# Shaping a minibinder against a cupin domain protein

Our starting design was a helical minibinder of 73 residues, set against an (S)-ureidoglycine aminohydrolase cupin domain-containing protein. Every structure and binding outcome here was computed by a model, and none was measured.

The target: MKIRKEDIPVKMEAPGTIMRSMGGYGGMAVAFNELPAGTDMGPLLQGLKNDSCHCPHWGYVVEGEMVLKYDDGTTERYTTGDVFYLPPGHTGTIEKDTKLIDFSPEKEFKEVMDHIANKLAQLSGETAKA

The starting design: GELSSEERRQAALAFFLQHGSPRSPEYRAFLEENGGVDSPEARAAFAKSPAGKAAFARAEREVLERRRRREAR

Predicted starting complex, target first:
């Protein structure tokens, strides 16, 4: 079983940002994300436990640089070529334009993606009203 | 042109990822001017401020420019 990254469905996008994912990939969700330098995932995770992502991720940094902050206050930097495991309870910022792939349990992944989608829907309506 | 519902979500995503966080110079300036600490409330207040509205309008223009480039291909 294989899929080209370009064929993974786009779930969220903006100028410089493409977030691709699908479930049902060998019992896992697969995601391929392209995130520009300066990206901060924290605002989208507000409202979750500890305002952080509780979906574990196993992945690989294709290119770039990101910093993860964990619920215990520790941070870790990941760069091009790193194979990573992100335990539950993390947030992240992008230091350089980054491309990464990760694999996650479908249930926890769906819960986080649903939260983010609801957050965007609420805030896009709130911003438009102003 | 008017933004579609999907394009408004894209503008909101760009705004939050780039402008509505402690990494944004515009948001940090807003916090300093208002004596605030980063919080969900401060980010909501920023989005309604003149600086936040300008940042959102910039995100909207970026979305429209992306549409124009796609249509030109």
């Amino acid at each position: 079983m294989k899929i080209r990254k370009e064929d993974i469905p786009v779930k969220m996008e903006a100028p410089g940002t493409i977030m691709r994912s699908m479930g049902g990939y060998g019992g896992m969700a697969v995601a391929f994300n392209e995130l520009p330098a300066g990206t901060d995932m924290g605002p989208l995770l507000q409202g979750l436990k500890n305002d952080s992502c509780h979906c574990p991720h196993w992945g690989y940094v294709v290119e770039g640089e990101m910093v993860l902050k964990y619920d215990d206050g520790t941070t870790e930097r990941y760069t091009t070529g790193d194979v990573f495991y992100l335990p539950p309870g993390h947030t992240g910022t992008i230091e350089k334009d980054t491309k990464l792939i990760d694999f996650s349990p479908e249930k926890e992944f769906k819960e986080v993606m649903d939260h983010i989608a609801n957050k965007l829907a609420q805030l896009s309506g709130e911003t438009a009203k102003a | 042109g008017e933004l579609s519902s999907e394009e408004r979500r894209q503008a909101a995503l760009a705004f939050f990822l780039q402008h509505g966080s402690p990494r944004s110079p515009e948001y940090r300036a807003f916090l300093e001017e208002n004596g605030g600490v980063d919080s969900p409330e401060a980010r909501a207040a920023f989005a309604k401020s003149p600086a936040g509205k300008a940042a959102f309008a910039r995100a909207e223009r970026e979305v429209l420019e992306r549409r124009r480039r796609r249509e030109a291909r």

The binder's first helix lay across the site. Its Leu13 rested on target Met12, Glu13, Ala14 and Leu120, its Phe16 met target Leu123, and its Leu17 made a backbone hydrogen bond with target Asp40. From the following loop, binder Arg23 formed a salt bridge with target Glu95. Helix 3 met target Pro43 and Gln46, while helix 4 reached target Pro15 and Thr127 and paired its Arg66 and Arg70 with target Glu13.

Each step changed the binder and was compared with the baseline, the best design up to that point.

## 1. Gln18 to Lys and Glu62 to Leu

Changing Gln18 to Lys and Glu62 to Leu left computed binding about level, and neither was kept. In helix 1, Gln18 had only skimmed the target loop from Pro36 to Thr39, and lysine found no lasting partner. In helix 4, leucine leaned on target Pro15 just as glutamate had.

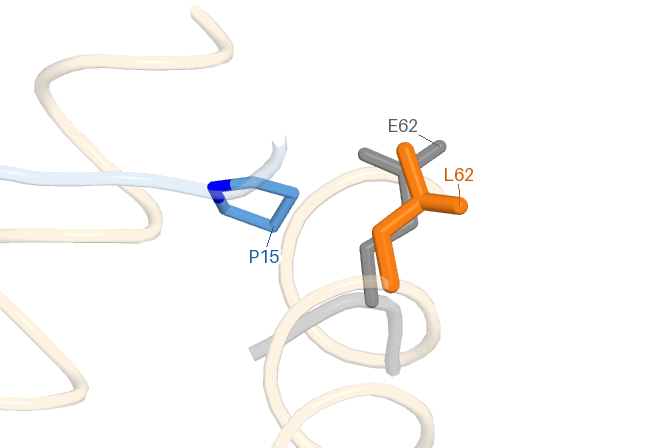
Binder Glu62 to Leu beside target Pro15, with the old side chain gray, the new one orange and the target blue. Throughout, dashed lines are the polar contacts of just the one model drawn; the text counts only contacts that most of the models share.

## 2. Gln10 to Arg

Gln10 to Arg ranked lower and was dropped. This helix 1 glutamine had lain against target Glu13, so a positive charge might seem a natural fit. But the model could not place the altered binder with confidence, which leaves no reliable contacts to explain the loss.

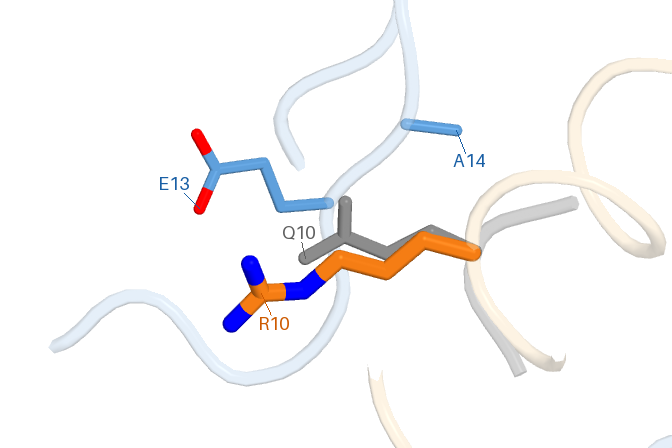
Binder Gln10 to Arg, with target Glu13 and Ala14.

## 3. Gln18 to Arg

With Gln18 changed to Arg, predicted affinity hardly moved, so glutamine stayed. A faint touch on the target's Pro36 to Thr39 loop became an equally faint one on target Pro15. Like lysine, arginine apparently found little use for its charge here.

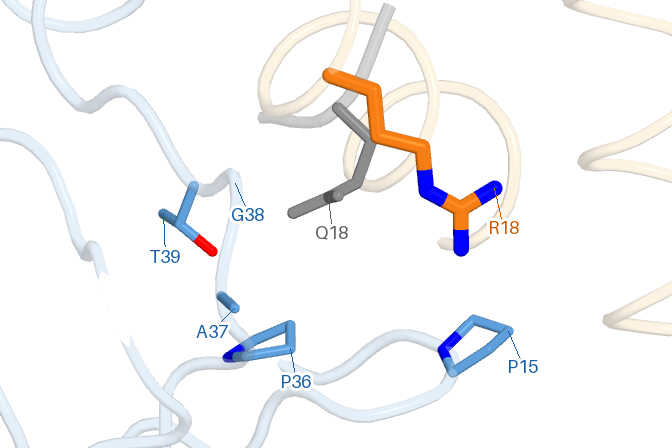
Binder Gln18 to Arg, with target Pro15 and the loop from Pro36 to Thr39.

## 4. Ala47 to Met

Ala47 to Met was predicted to improve binding and became the baseline. From helix 3, alanine had grazed target Thr127, and methionine only grazed Glu126 as well. Elsewhere, binder Phe16 gained target Thr127, while binder Gln18 settled on target Gly38 and hydrogen bonded to the backbone of Ala37. The benefit may therefore have been indirect, through the seating of helix 1.

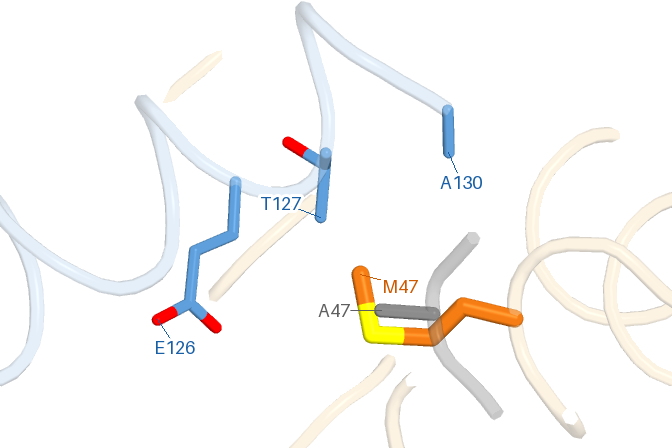
Binder Ala47 to Met, near target Glu126 and Thr127.

## 5. Leu17 to Met

Computed binding went down when Leu17 was changed to Met, and leucine was retained. Methionine preserved the contact with target Thr39 and the backbone hydrogen bond to Asp40, and it added target Thr17 and Met41. Those extra contacts do not explain the loss: touching more of the target was not enough.

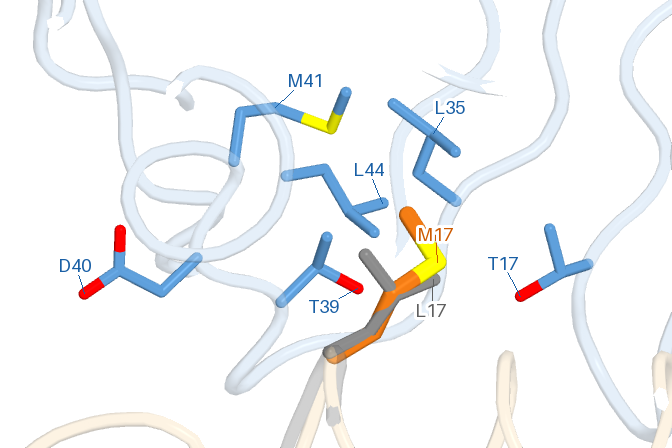
Binder Leu17 to Met, among target Thr17, Thr39, Asp40 and Met41.

## 6. Ala12 to Leu

Ala12 to Leu, in helix 1, ranked alongside the baseline and was not adopted. The larger side chain kept target Ser124 and reached Leu123. Meanwhile, binder Phe16 traded target Thr127 for Leu44, and binder Arg23 lost target Asp40, so gains and losses may have cancelled.

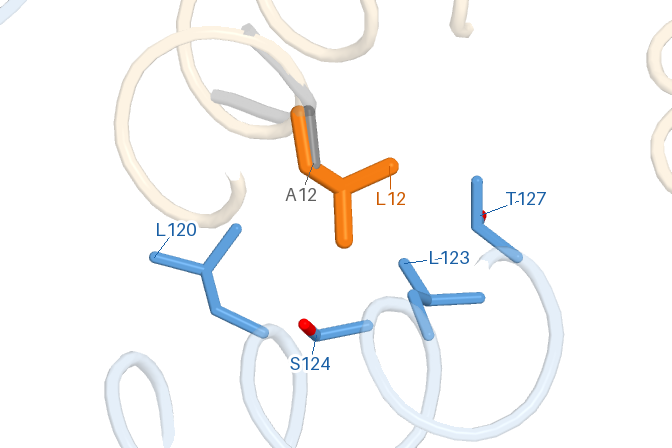
Binder Ala12 to Leu, facing target Leu123 and Ser124.

## 7. Arg23 to Lys

Predicted affinity fell sharply with Arg23 to Lys, and arginine stayed. Lysine still formed the salt bridge to target Glu95 and touched Thr93, but no longer lay against Asp40. Charge alone was evidently insufficient in this binder loop. Arginine's broad, flat guanidinium group probably spans these target residues better than lysine's small amine.

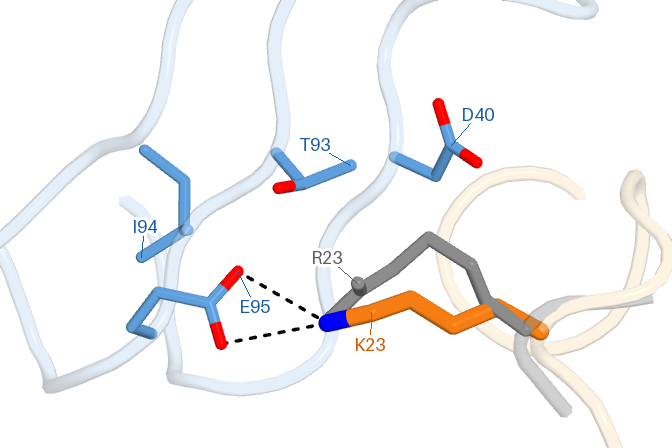
Binder Arg23 to Lys, with target Asp40, Thr93 and Glu95.

## 8. Phe16 to Leu

Phe16 to Leu ranked higher and joined Met47 in the baseline. The ring had rested on target Leu123 and Thr127. Leucine gave up Thr127 but held Leu123 and reached Pro43, Leu44 and Lys119, bridging two helical stretches of the target. Binder Leu13 also gained target Leu44, and binder Ala12 and Met47 gained Leu123. The smaller, branched side chain plausibly let these hydrophobic surfaces close together.

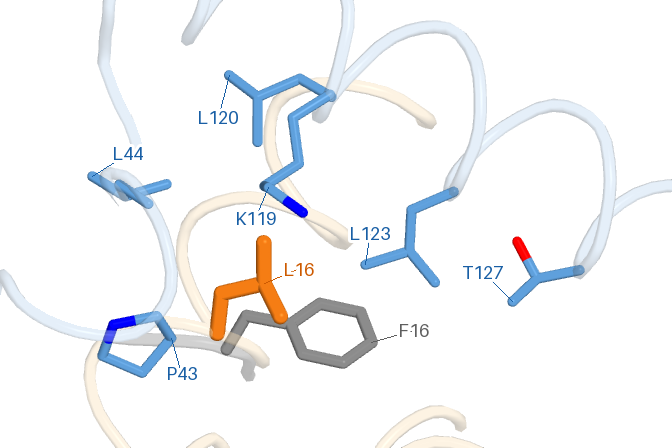
Binder Phe16 to Leu, among target Pro43, Leu44, Lys119, Leu123 and Thr127.

## 9. Glu62 to Arg

Reversing a charge with Glu62 to Arg made little difference to computed binding, and the baseline stood. Arginine stayed on target Pro15 and added a hydrogen bond to its backbone, while binder Arg23 lost one to the backbone of target Ile94. The sign of the charge seemed to matter little here.

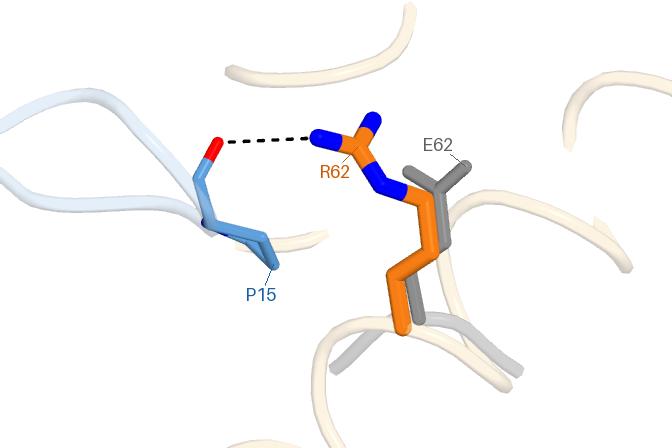
Binder Glu62 to Arg, beside target Pro15.

## 10. Arg8 to Gln and Gln10 to Met

Together, Arg8 to Gln and Gln10 to Met were predicted to impair binding, and both were discarded. Arg8, in helix 1, had rested on target Ala128, whereas glutamine merely brushed Ser124. Methionine at position 10 spread from target Glu13 onto Ala14 and Pro15. Either change could have been responsible.

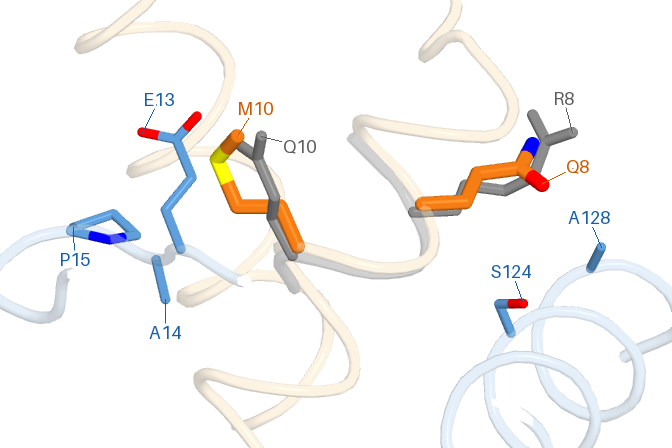
Binder Arg8 to Gln and Gln10 to Met, with target Glu13, Ala14, Pro15, Ser124 and Ala128.

## 11. Glu62 to Phe

Glu62 to Phe ranked far lower and was rejected. The ring extended beyond target Pro15 to Glu13 and Ala14, while binder Gln10 and Leu13 both lost their hold on target Glu13. Since leucine and arginine had been tolerated here, the likely trouble was a rigid ring crowding the strand that helix 1 occupied.

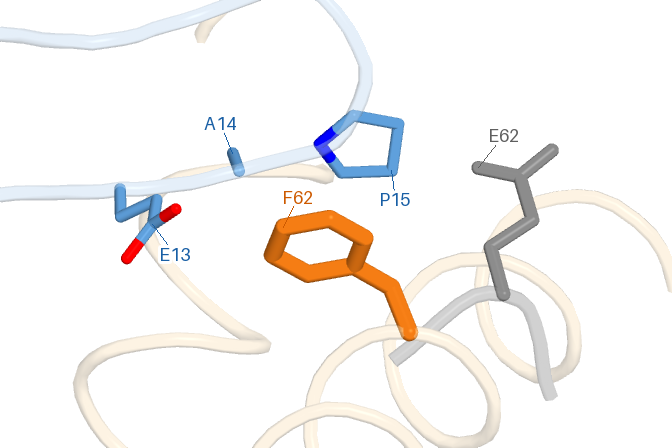
Binder Glu62 to Phe, against target Glu13, Ala14 and Pro15.

## 12. Ser21 to Glu

After Ser21 was changed to Glu, computed binding went down, so serine remained. Its hydroxyl, in the loop after helix 1, had hydrogen bonded to target Asp40. Glutamate instead brought a second negative charge close to that aspartate. The repulsion may also have unsettled binder Arg23, which lost target Thr93 and its hydrogen bond to the Ile94 backbone.

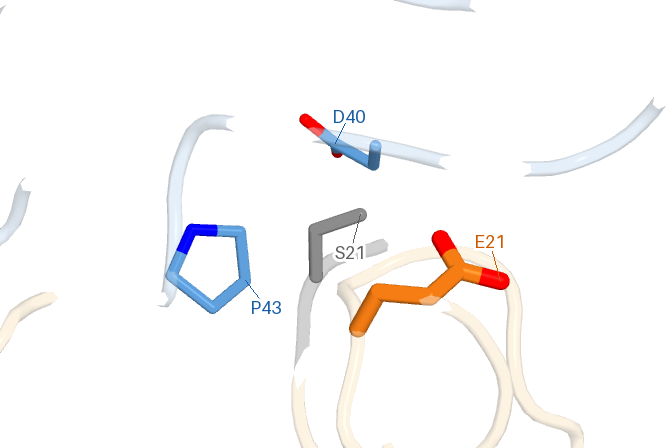
Binder Ser21 to Glu, near target Asp40 and Pro43.

## 13. Ala14 to Gly

Predicted affinity rose with Ala14 to Gly, which was carried forward. Before and after, this helix 1 position made only glancing contact with the target's own Ala14. Binder Ser21 gained target Pro43, but the contacts offer no clear explanation, and glycine usually makes a helix less stable.

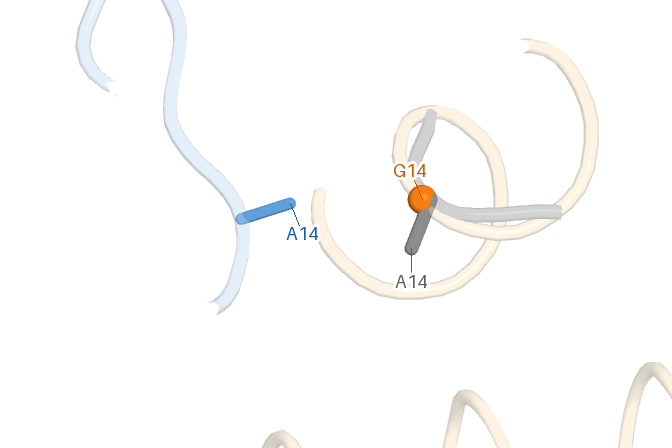
Binder Ala14 to Gly, opposite target Ala14.

## 14. Leu17 to Met and Met47 to Val

Combining Leu17 to Met with Met47 to Val sent computed binding up, and both entered the baseline. Methionine 17 kept target Thr17, Thr39, Leu44 and the Asp40 backbone bond, but lacked leucine's contact with Met41. Valine 47 drew back to the fringe of target Leu123. Helix 1 gained ground, with Arg9 and Ala12 meeting target Leu120, and Phe15 meeting Leu123.

Leu17 to Met had ranked lower by itself in step 5, but positions 14 and 16 had also changed since then. Its effect may depend on its neighbours, and neither change can take sole credit.

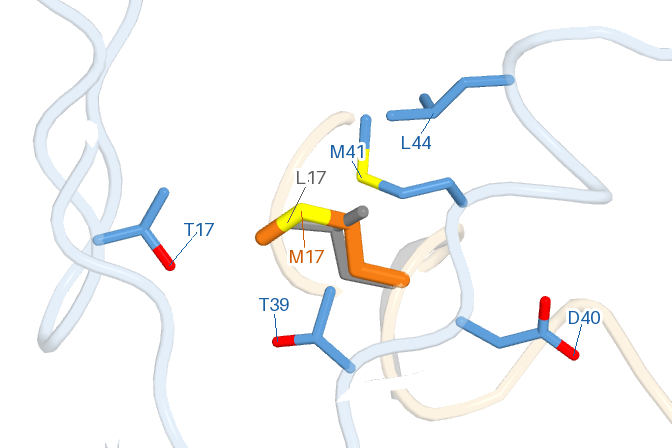
Binder Leu17 to Met, with target Thr17, Thr39, Asp40, Met41 and Leu44.

## 15. Leu16 to Gln and Arg23 to Tyr

Leu16 to Gln, paired with Arg23 to Tyr, was predicted to impair binding severely, and neither was kept. Glutamine still reached target Pro43, Leu44 and Leu123, but put a polar amide among hydrophobic side chains. Tyrosine retained only target Asp40, losing Gly38, Thr93, the Ile94 backbone bond and the Glu95 salt bridge. Both are plausible costs, and this step cannot separate them.

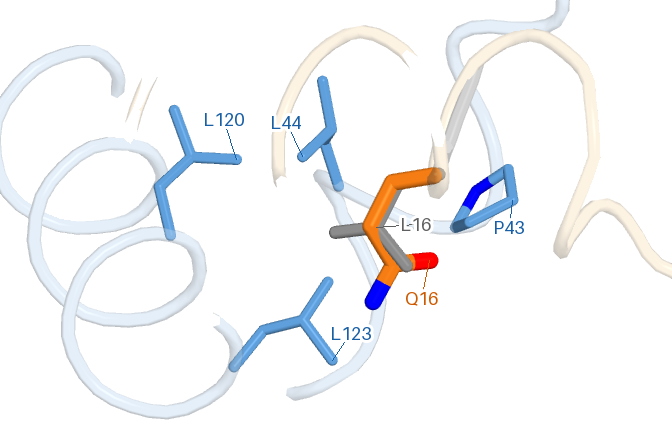
Binder Leu16 to Gln, among target Pro43, Leu44, Leu120 and Leu123.

## 16. Gly14 to Ala

Returning Gly14 to Ala left predicted affinity essentially unchanged, and glycine stayed. Both residues only skimmed target Ala14. The advantage glycine showed in step 13 was thus not apparent in this setting, so it should not be read as a requirement.

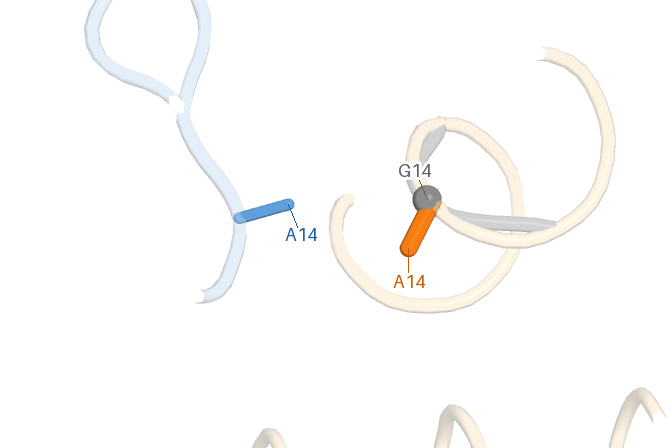
Binder Gly14 to Ala, opposite target Ala14.

## 17. Phe56 to Leu

Phe56 to Leu ranked about even, leaving the baseline in place. The helix 4 ring had lain on target Leu123 and Thr127, whereas leucine made no consistent contact. This suggests that the ring contributed little, perhaps because helix 1 already covered Leu123.

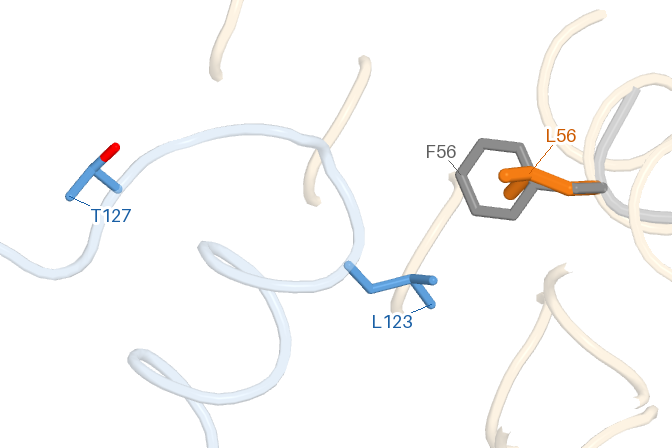
Binder Phe56 to Leu, near target Leu123 and Thr127.

## 18. Leu13 to Val

Computed binding went down steeply with Leu13 to Val, and leucine was retained. Valine kept target Met12, Ala14 and Leu120 but lost Glu13 and Leu44. Binder Glu6 also came close to the like charge of target Glu13. Valine is shorter and less comfortable in a helix, and it probably could not fill this central space.

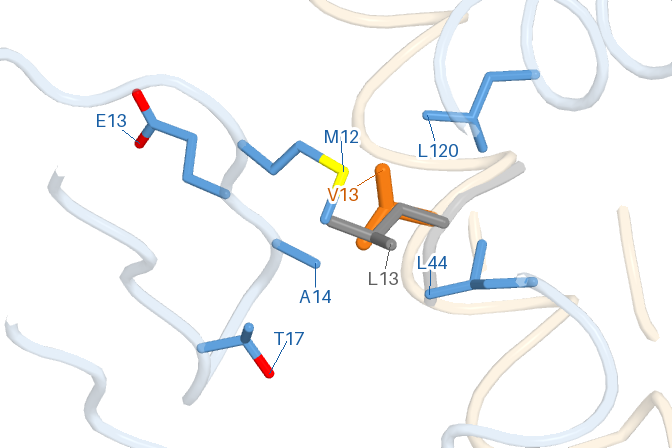
Binder Leu13 to Val, among target Met12, Glu13, Ala14, Leu44 and Leu120.

## What this target wants

The best design came from step 14 and ranked far higher than the start, with a confidently predicted interface. It carried Ala14 to Gly, Phe16 to Leu, Leu17 to Met and Ala47 to Val.

Its sequence: GELSSEERRQAALGFLMQHGSPRSPEYRAFLEENGGVDSPEARAAFVKSPAGKAAFARAEREVLERRRRREAR

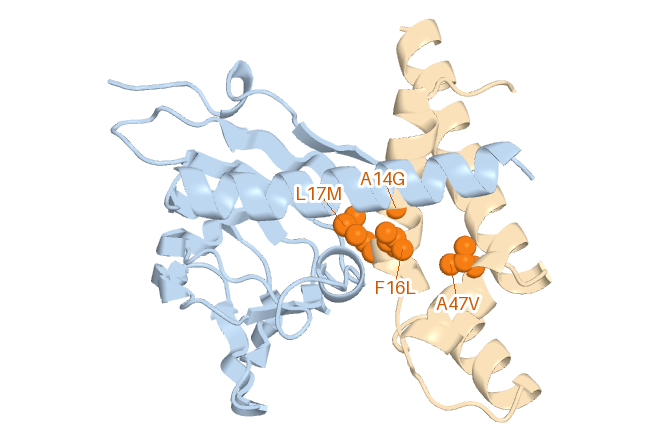
The final complex, with the target pale blue, the binder pale orange and the side chains that differ from the start as orange spheres.

The predictions favor an aliphatic core on binder helix 1. Position 13 suits leucine, long enough to link the target's Met12 strand with Leu44 and Leu120. Position 16 suits leucine over phenylalanine, against target Pro43, Leu44 and Leu123. Position 17 bonds through its backbone to target Asp40, with leucine or methionine depending on context.

Around that core, they favor binder Ser21 beside target Asp40, and Arg23 reaching target Thr93, Ile94 and Glu95. Binder Arg66 and Arg70 paired with target Glu13 in both the starting and final designs, though neither was varied. Binder positions 12, 18, 56 and 62 tolerated some substitution.

The predictions argue against shortening Leu13, replacing Arg23 even with lysine, putting arginine at position 10, placing a negative charge beside target Asp40, or crowding the target's strand with a ring at position 62.